# Shaping a nanobody against a MarR family protein

An arginine sits on a strand of this target, a MarR family protein from Roseomonas, with an aspartate two positions before it and a proline just after. Together they offer a binder both kinds of charge and a nonpolar surface.

The target sequence, possibly one domain of the protein: MTVENLMVLLKVAQNPDIRQSDLAKDMEMSPSVSSRNIAELSEVKLHGQPGLGFLDSRPDIMDRRHKQLSLTKDGEKFVSRLEAVVD

The starting nanobody: QVQLVESGGGLVQAGGSLRLACIASGRTFDIKEIAWFRQAPGKEREFVAAIRWRADRTYYGESVKGRFTISRDNAKNTVYLQMNRLKPEDTAVYFCAAAGRNSDGSSVEDYYPFWGQGTQVTVSS

Every structure here, and every gain, loss or tie, is a computational estimate rather than a measurement. Residues are numbered sequentially along each chain, not by an antibody scheme.

That arginine is the target's R58. At the start, the binder's E33 forms a salt bridge with it, while Y59 and Y111 rest against it. The binder's K32 and R52 pair with the target's D56. Each variant is compared with its parent, the best design so far.

## The edges of the site

Does E109Q, in CDR3, make a better or a worse binder? Neither: predicted binding stays comparable, and the parent is kept. The glutamate forms a salt bridge with R64 in a target loop, whereas glutamine finds no lasting partner. The bridge apparently adds little, perhaps because water competes for both charges.

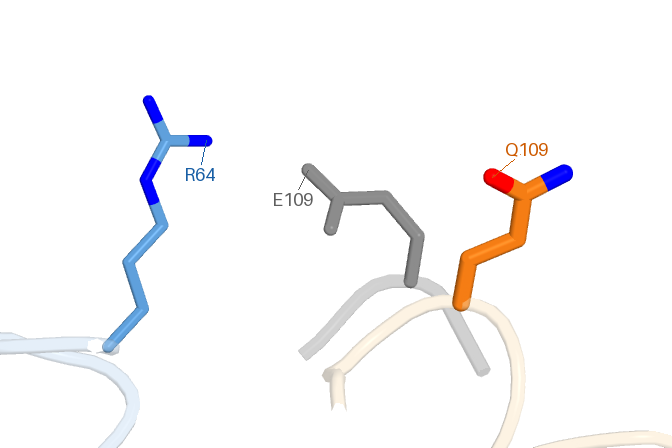
E109Q beside the target's R64, with the old side chain gray, the new one orange and target residues blue. These views use one predicted model apiece and draw its polar contacts as dashes; the text counts only contacts that most of the models share.

If the parent acquires A55V, in CDR2, which way does binding move? Upward, the prediction says, and this variant becomes the parent. Alanine makes no stable contact, but valine reaches the target's T72 and the helix residues K73 and E76, whose side chains have nonpolar stretches to lean on. The binder's R52 also gains hydrogen bonds to the target's S70 and L71 backbone and loses a close approach to the positive R58. The backbone of binder D104 now bonds to target S57. Valine may be helping to seat the whole interface.

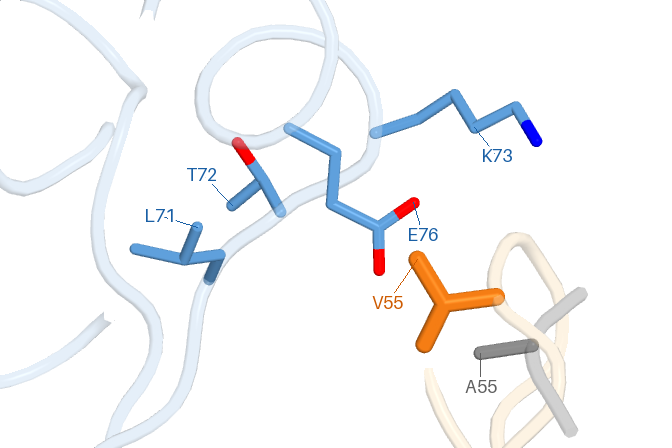
A55V with the target's L71, T72, K73 and E76.

## The strands and the neighboring helix

What do K32E, V55R and S103W together do to binding? They are predicted to impair it, so the parent stays. The model cannot place this variant reliably. In the parent, K32 in CDR1 pairs with the target's D56, V55 leans on the helix, and S103 in CDR3 grazes the target's S57. Putting a negative charge opposite D56 is a plausible cause, though the three mutations cannot be separated.

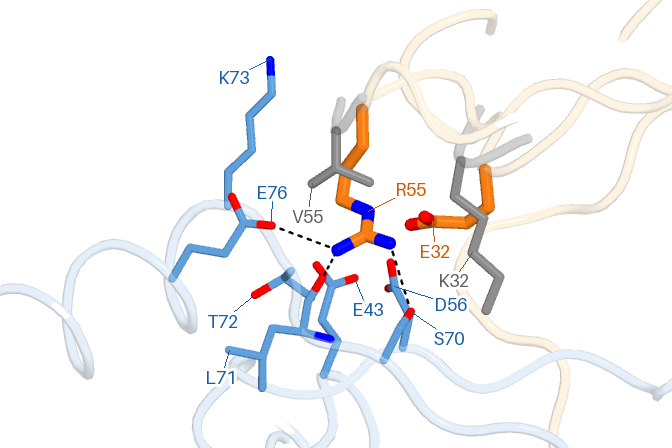
V55R and K32E with target residues including D56, K73 and E76.

Is the variant with Y59R, S106T and Y112G better, worse or the same? Far worse by prediction, with no trustworthy pose, and it is set aside. The parent's Y59, in CDR2, hydrogen-bonds to the target's D17 and lies against D17 and R58. In CDR3, S106 only brushes the target's R64 and K67, and Y112 brushes R58. Losing Y59 removes the most contact, which makes it a suspect without settling the matter.

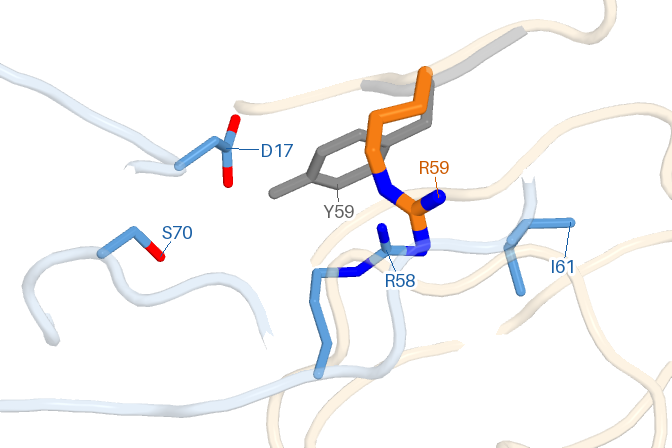
Y59R, laid onto the earlier design's pose, near the target's D17 and R58.

Would V55R, R101P and N102S make a better binder or a worse one? A worse one, as computed, so none is kept. R55 trades valine's packing for salt bridges to the target's D56 and E76 and a hydrogen bond to its L71 backbone. However, the binder's K32 loses its packing on D56, and R52 loses both hydrogen bonds and again sits near R58. Slight CDR3 contacts with the target's E43 and V44 also vanish. The new arginine may disturb its neighbors, but it is not the only change.

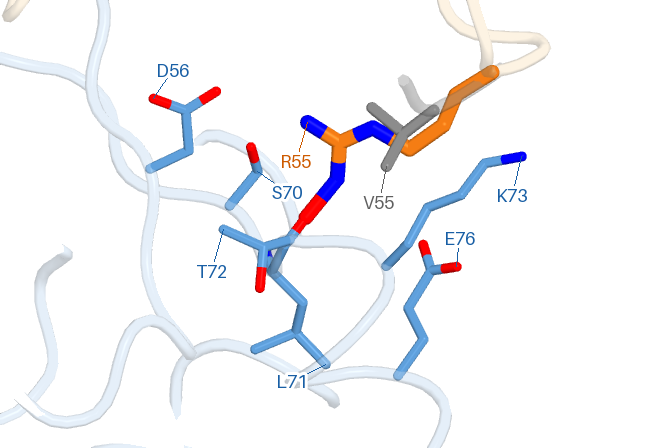
V55R with target residues including D56, L71 and E76.

Suppose the parent takes on N102Y: where does binding go? Probably nowhere, since the prediction is flat, and the parent stands. Asparagine skims V44 in a target loop, and the larger tyrosine settles against it. Added contact at this spot seems to earn little.

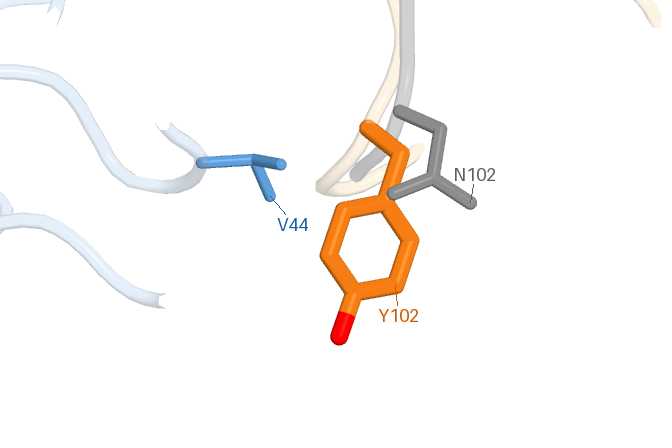
N102Y next to the target's V44.

What does Y59Q alone do? It sharply impairs predicted binding, leaves no dependable pose and is dropped. Glutamine can form hydrogen bonds, but it lacks the flat ring that tyrosine lays against the target's D17 and R58. This single mutation suggests that tyrosine's shape and reach matter here.

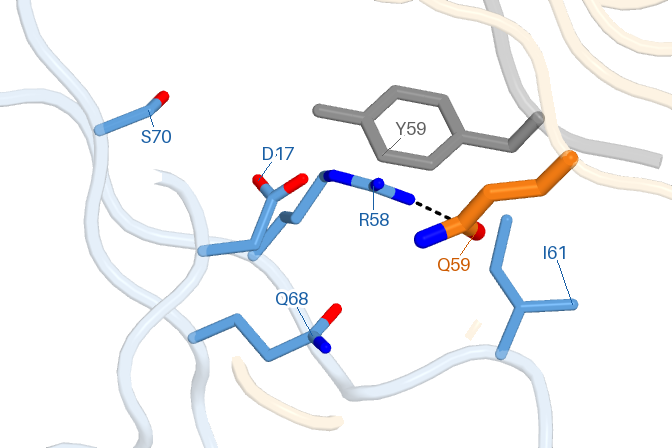
Y59Q with target residues including D17 and R58.

## The charged positions

Is the R52K variant better, worse or the same as its parent? Better, the model estimates, and it becomes the new parent. In CDR2, lysine keeps the salt bridge to the target's D56 and the hydrogen bond to S70, while giving up arginine's packing on D56 and its bond to the L71 backbone. These contacts do not explain the gain, though a slimmer positive group may fit more easily near the target's R58.

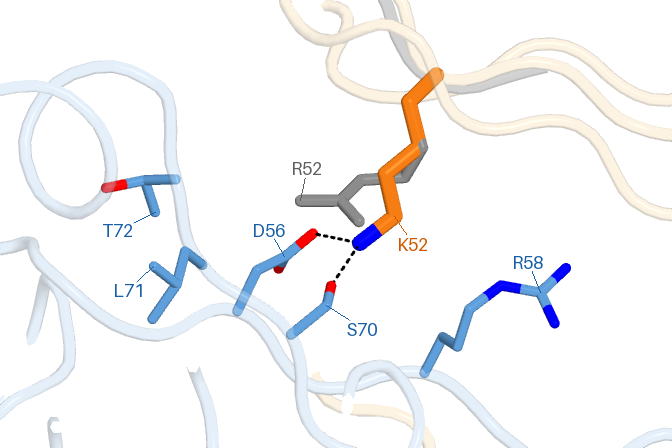
R52K with target residues including D56, R58 and S70.

Do K32A, D104E and E109I leave a better or a worse binder? A far worse one in the prediction, with no credible pose, so the parent remains. K32 now holds the target's D56 by charge and packing and also bonds to the S57 backbone, a role alanine cannot fill. D104 contacts the target's S57 through its backbone, and E109's bridge to R64 has already looked dispensable. The lysine is thus the likeliest loss, although it is not tested alone.

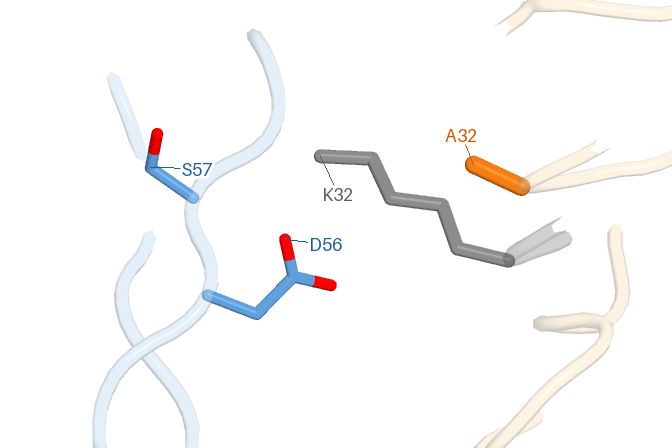
K32A beside the target's D56 and S57.

With K32S, E33S and A50L, which way would binding move? Steeply downward, the model suggests, and these mutations are discarded. No reliable pose emerges. The two serines remove CDR1's complementary charges for the target's D56 and R58, while leucine adds bulk in CDR2 where alanine just reaches R58. Lost pairing, crowding or both could be responsible.

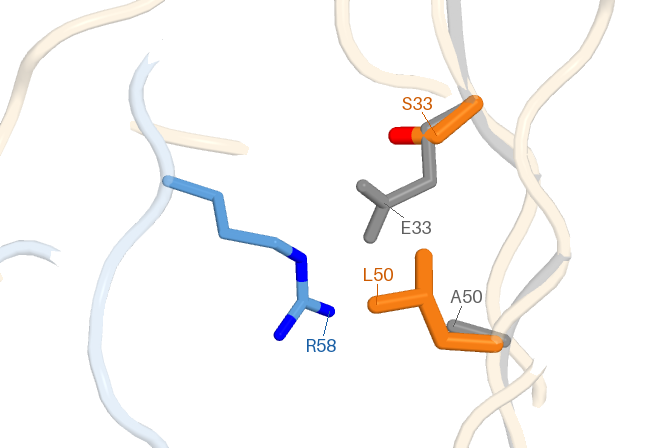
A50L and E33S, laid onto the earlier design's pose, near the target's R58.

What does E109R do to binding? It leaves the prediction about unchanged, and the parent is retained. The salt bridge to the target's R64 disappears, and arginine makes no lasting contact, presumably turning toward solvent. With negative, neutral and positive side chains faring alike, charge here appears unimportant.

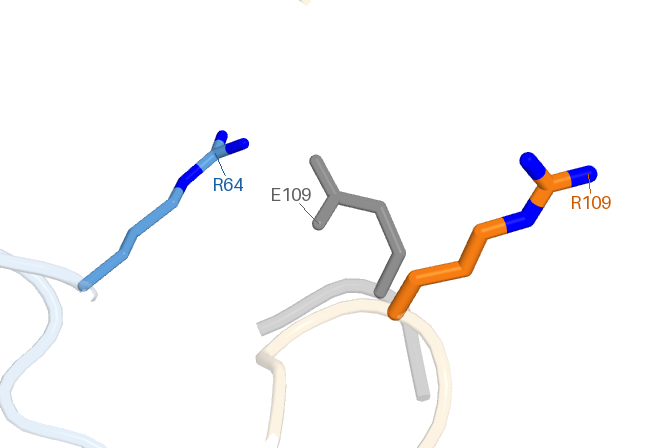
E109R near the target's R64.

## CDR2 and CDR3 across the face

Is V55H better, worse or the same? Worse by prediction, so valine stays. Histidine still lies against the target's K73 and E76 and adds a hydrogen bond to E76, and the binder's R57 comes to rest on the target's S70. Yet binder K52 loses its bond to S70 and sits close to the like-charged R58, while E109's bridge breaks. As with arginine at position 55, a larger polar side chain seems to unsettle position 52.

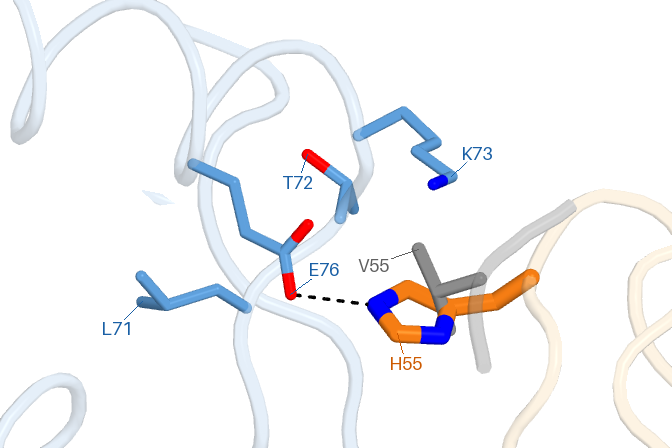
V55H with the target's L71, T72, K73 and E76.

Do R54L, G105S and P113Q make a better or a worse binder? A better one, as modelled, and all three pass into the new parent. Glycine 105 in CDR3 only grazes the target, whereas serine hydrogen-bonds to the target's S57 and nestles against S57 and R58. The backbone bond from binder D104 to S57 is lost. Position 54 still just brushes the target's K73, and position 113 stays out of steady contact. Serine offers the most visible explanation, but the credit belongs to the set.

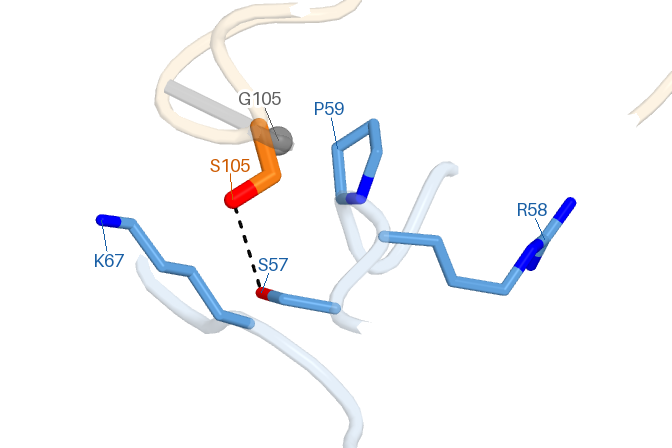
G105S with the target's S57, R58, P59 and K67.

If the parent gains R57I, Y59F and S105D, where does binding head? Far downward in the prediction, and the parent is kept. D105 preserves serine's contacts and adds packing and a salt bridge with the target's K67. Meanwhile, the binder's position 57 loses its salt bridge to the target's D17, and F59 keeps the ring packing but has no hydroxyl to bond with D17. Losing both polar links to that aspartate may outweigh the new bridge.

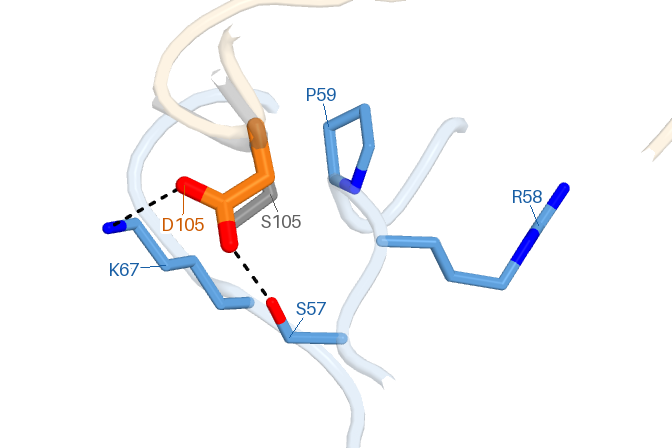
S105D with the target's S57, R58, P59 and K67.

What do K32S, R57S and S107M do together? They severely impair computed binding, leave the placement uncertain and are not carried forward. The serines remove the positive partners that positions 32 and 57 give the target's D56 and D17. Methionine enlarges a CDR3 residue that only skims the target's P59. The missing salt bridges are the more obvious explanation, though neither is isolated.

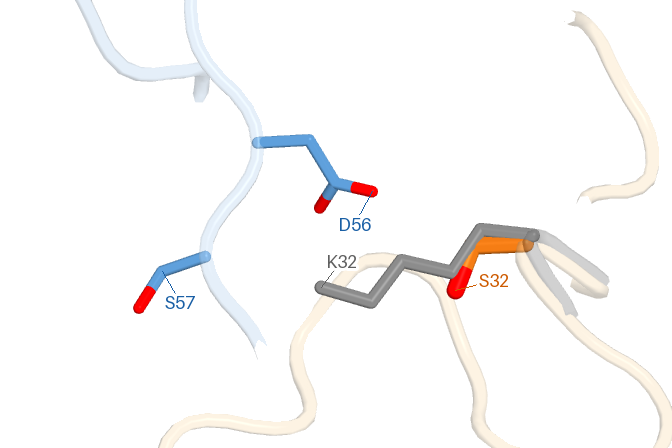
K32S, laid onto the earlier design's pose, beside the target's D56 and S57.

Is the variant with Y59F, E109W and Y111V better, worse or the same? Far worse by prediction, without a convincing pose, so the parent holds. It removes the hydroxyl that bonds to the target's D17, the bridge to R64, and the CDR3 ring that covers R58 and P59. Given the earlier tolerance at position 109, the two tyrosines are the stronger suspects.

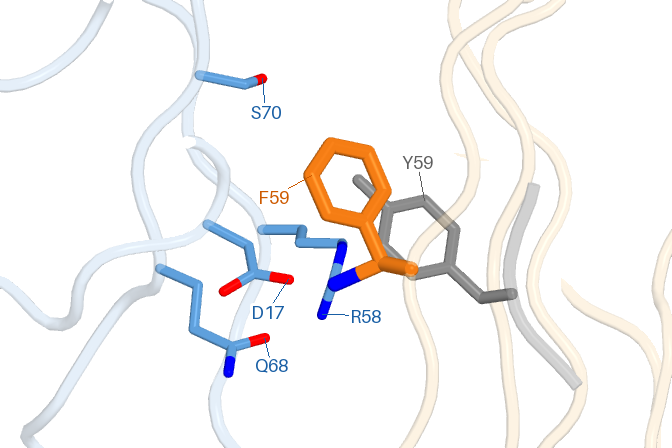
Y59F with target residues including D17 and R58.

## What the target asks of a binder

The best design carries R52K, R54L, A55V, G105S and P113Q. It is predicted to bind far better than the start, with moderate confidence in the modelled interface.

Its sequence: QVQLVESGGGLVQAGGSLRLACIASGRTFDIKEIAWFRQAPGKEREFVAAIKWLVDRTYYGESVKGRFTISRDNAKNTVYLQMNRLKPEDTAVYFCAAAGRNSDSSSVEDYYQFWGQGTQVTVSS

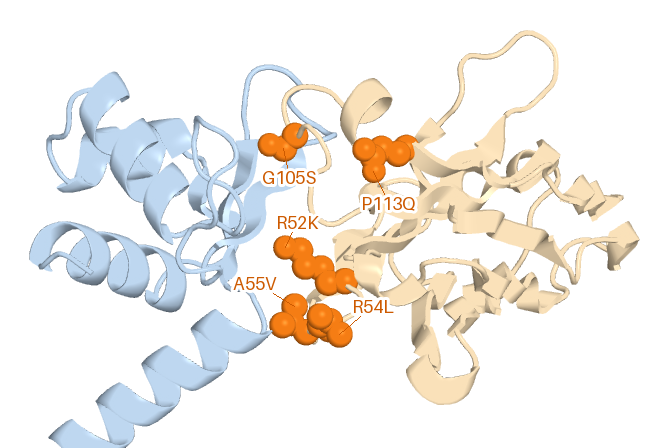
The final complex, with the target pale blue, the binder pale orange and side chains that differ from the start as orange spheres.

The predictions favor a binder built around the target's D56 to P59 stretch and D17. Lysines at binder positions 32 and 52 meet D56, E33 meets R58, and R57 meets D17. Tyrosine at 59 supplies both a ring and a hydroxyl, while Y111 and V108 cover P59, and S105 fits against the target's S57. Of these, only positions 52 and 59 are tested singly. The framework's F47, never varied, rests on the target's I61.

At binder position 55, the predictions favor a compact nonpolar side chain against the target's K73 and E76, while positions 102 and 109 tolerate the single changes tried. They argue against large polar residues at 55, replacing Y59, and stripping away the partners of the target's D56 and D17, even when a new salt bridge appears elsewhere.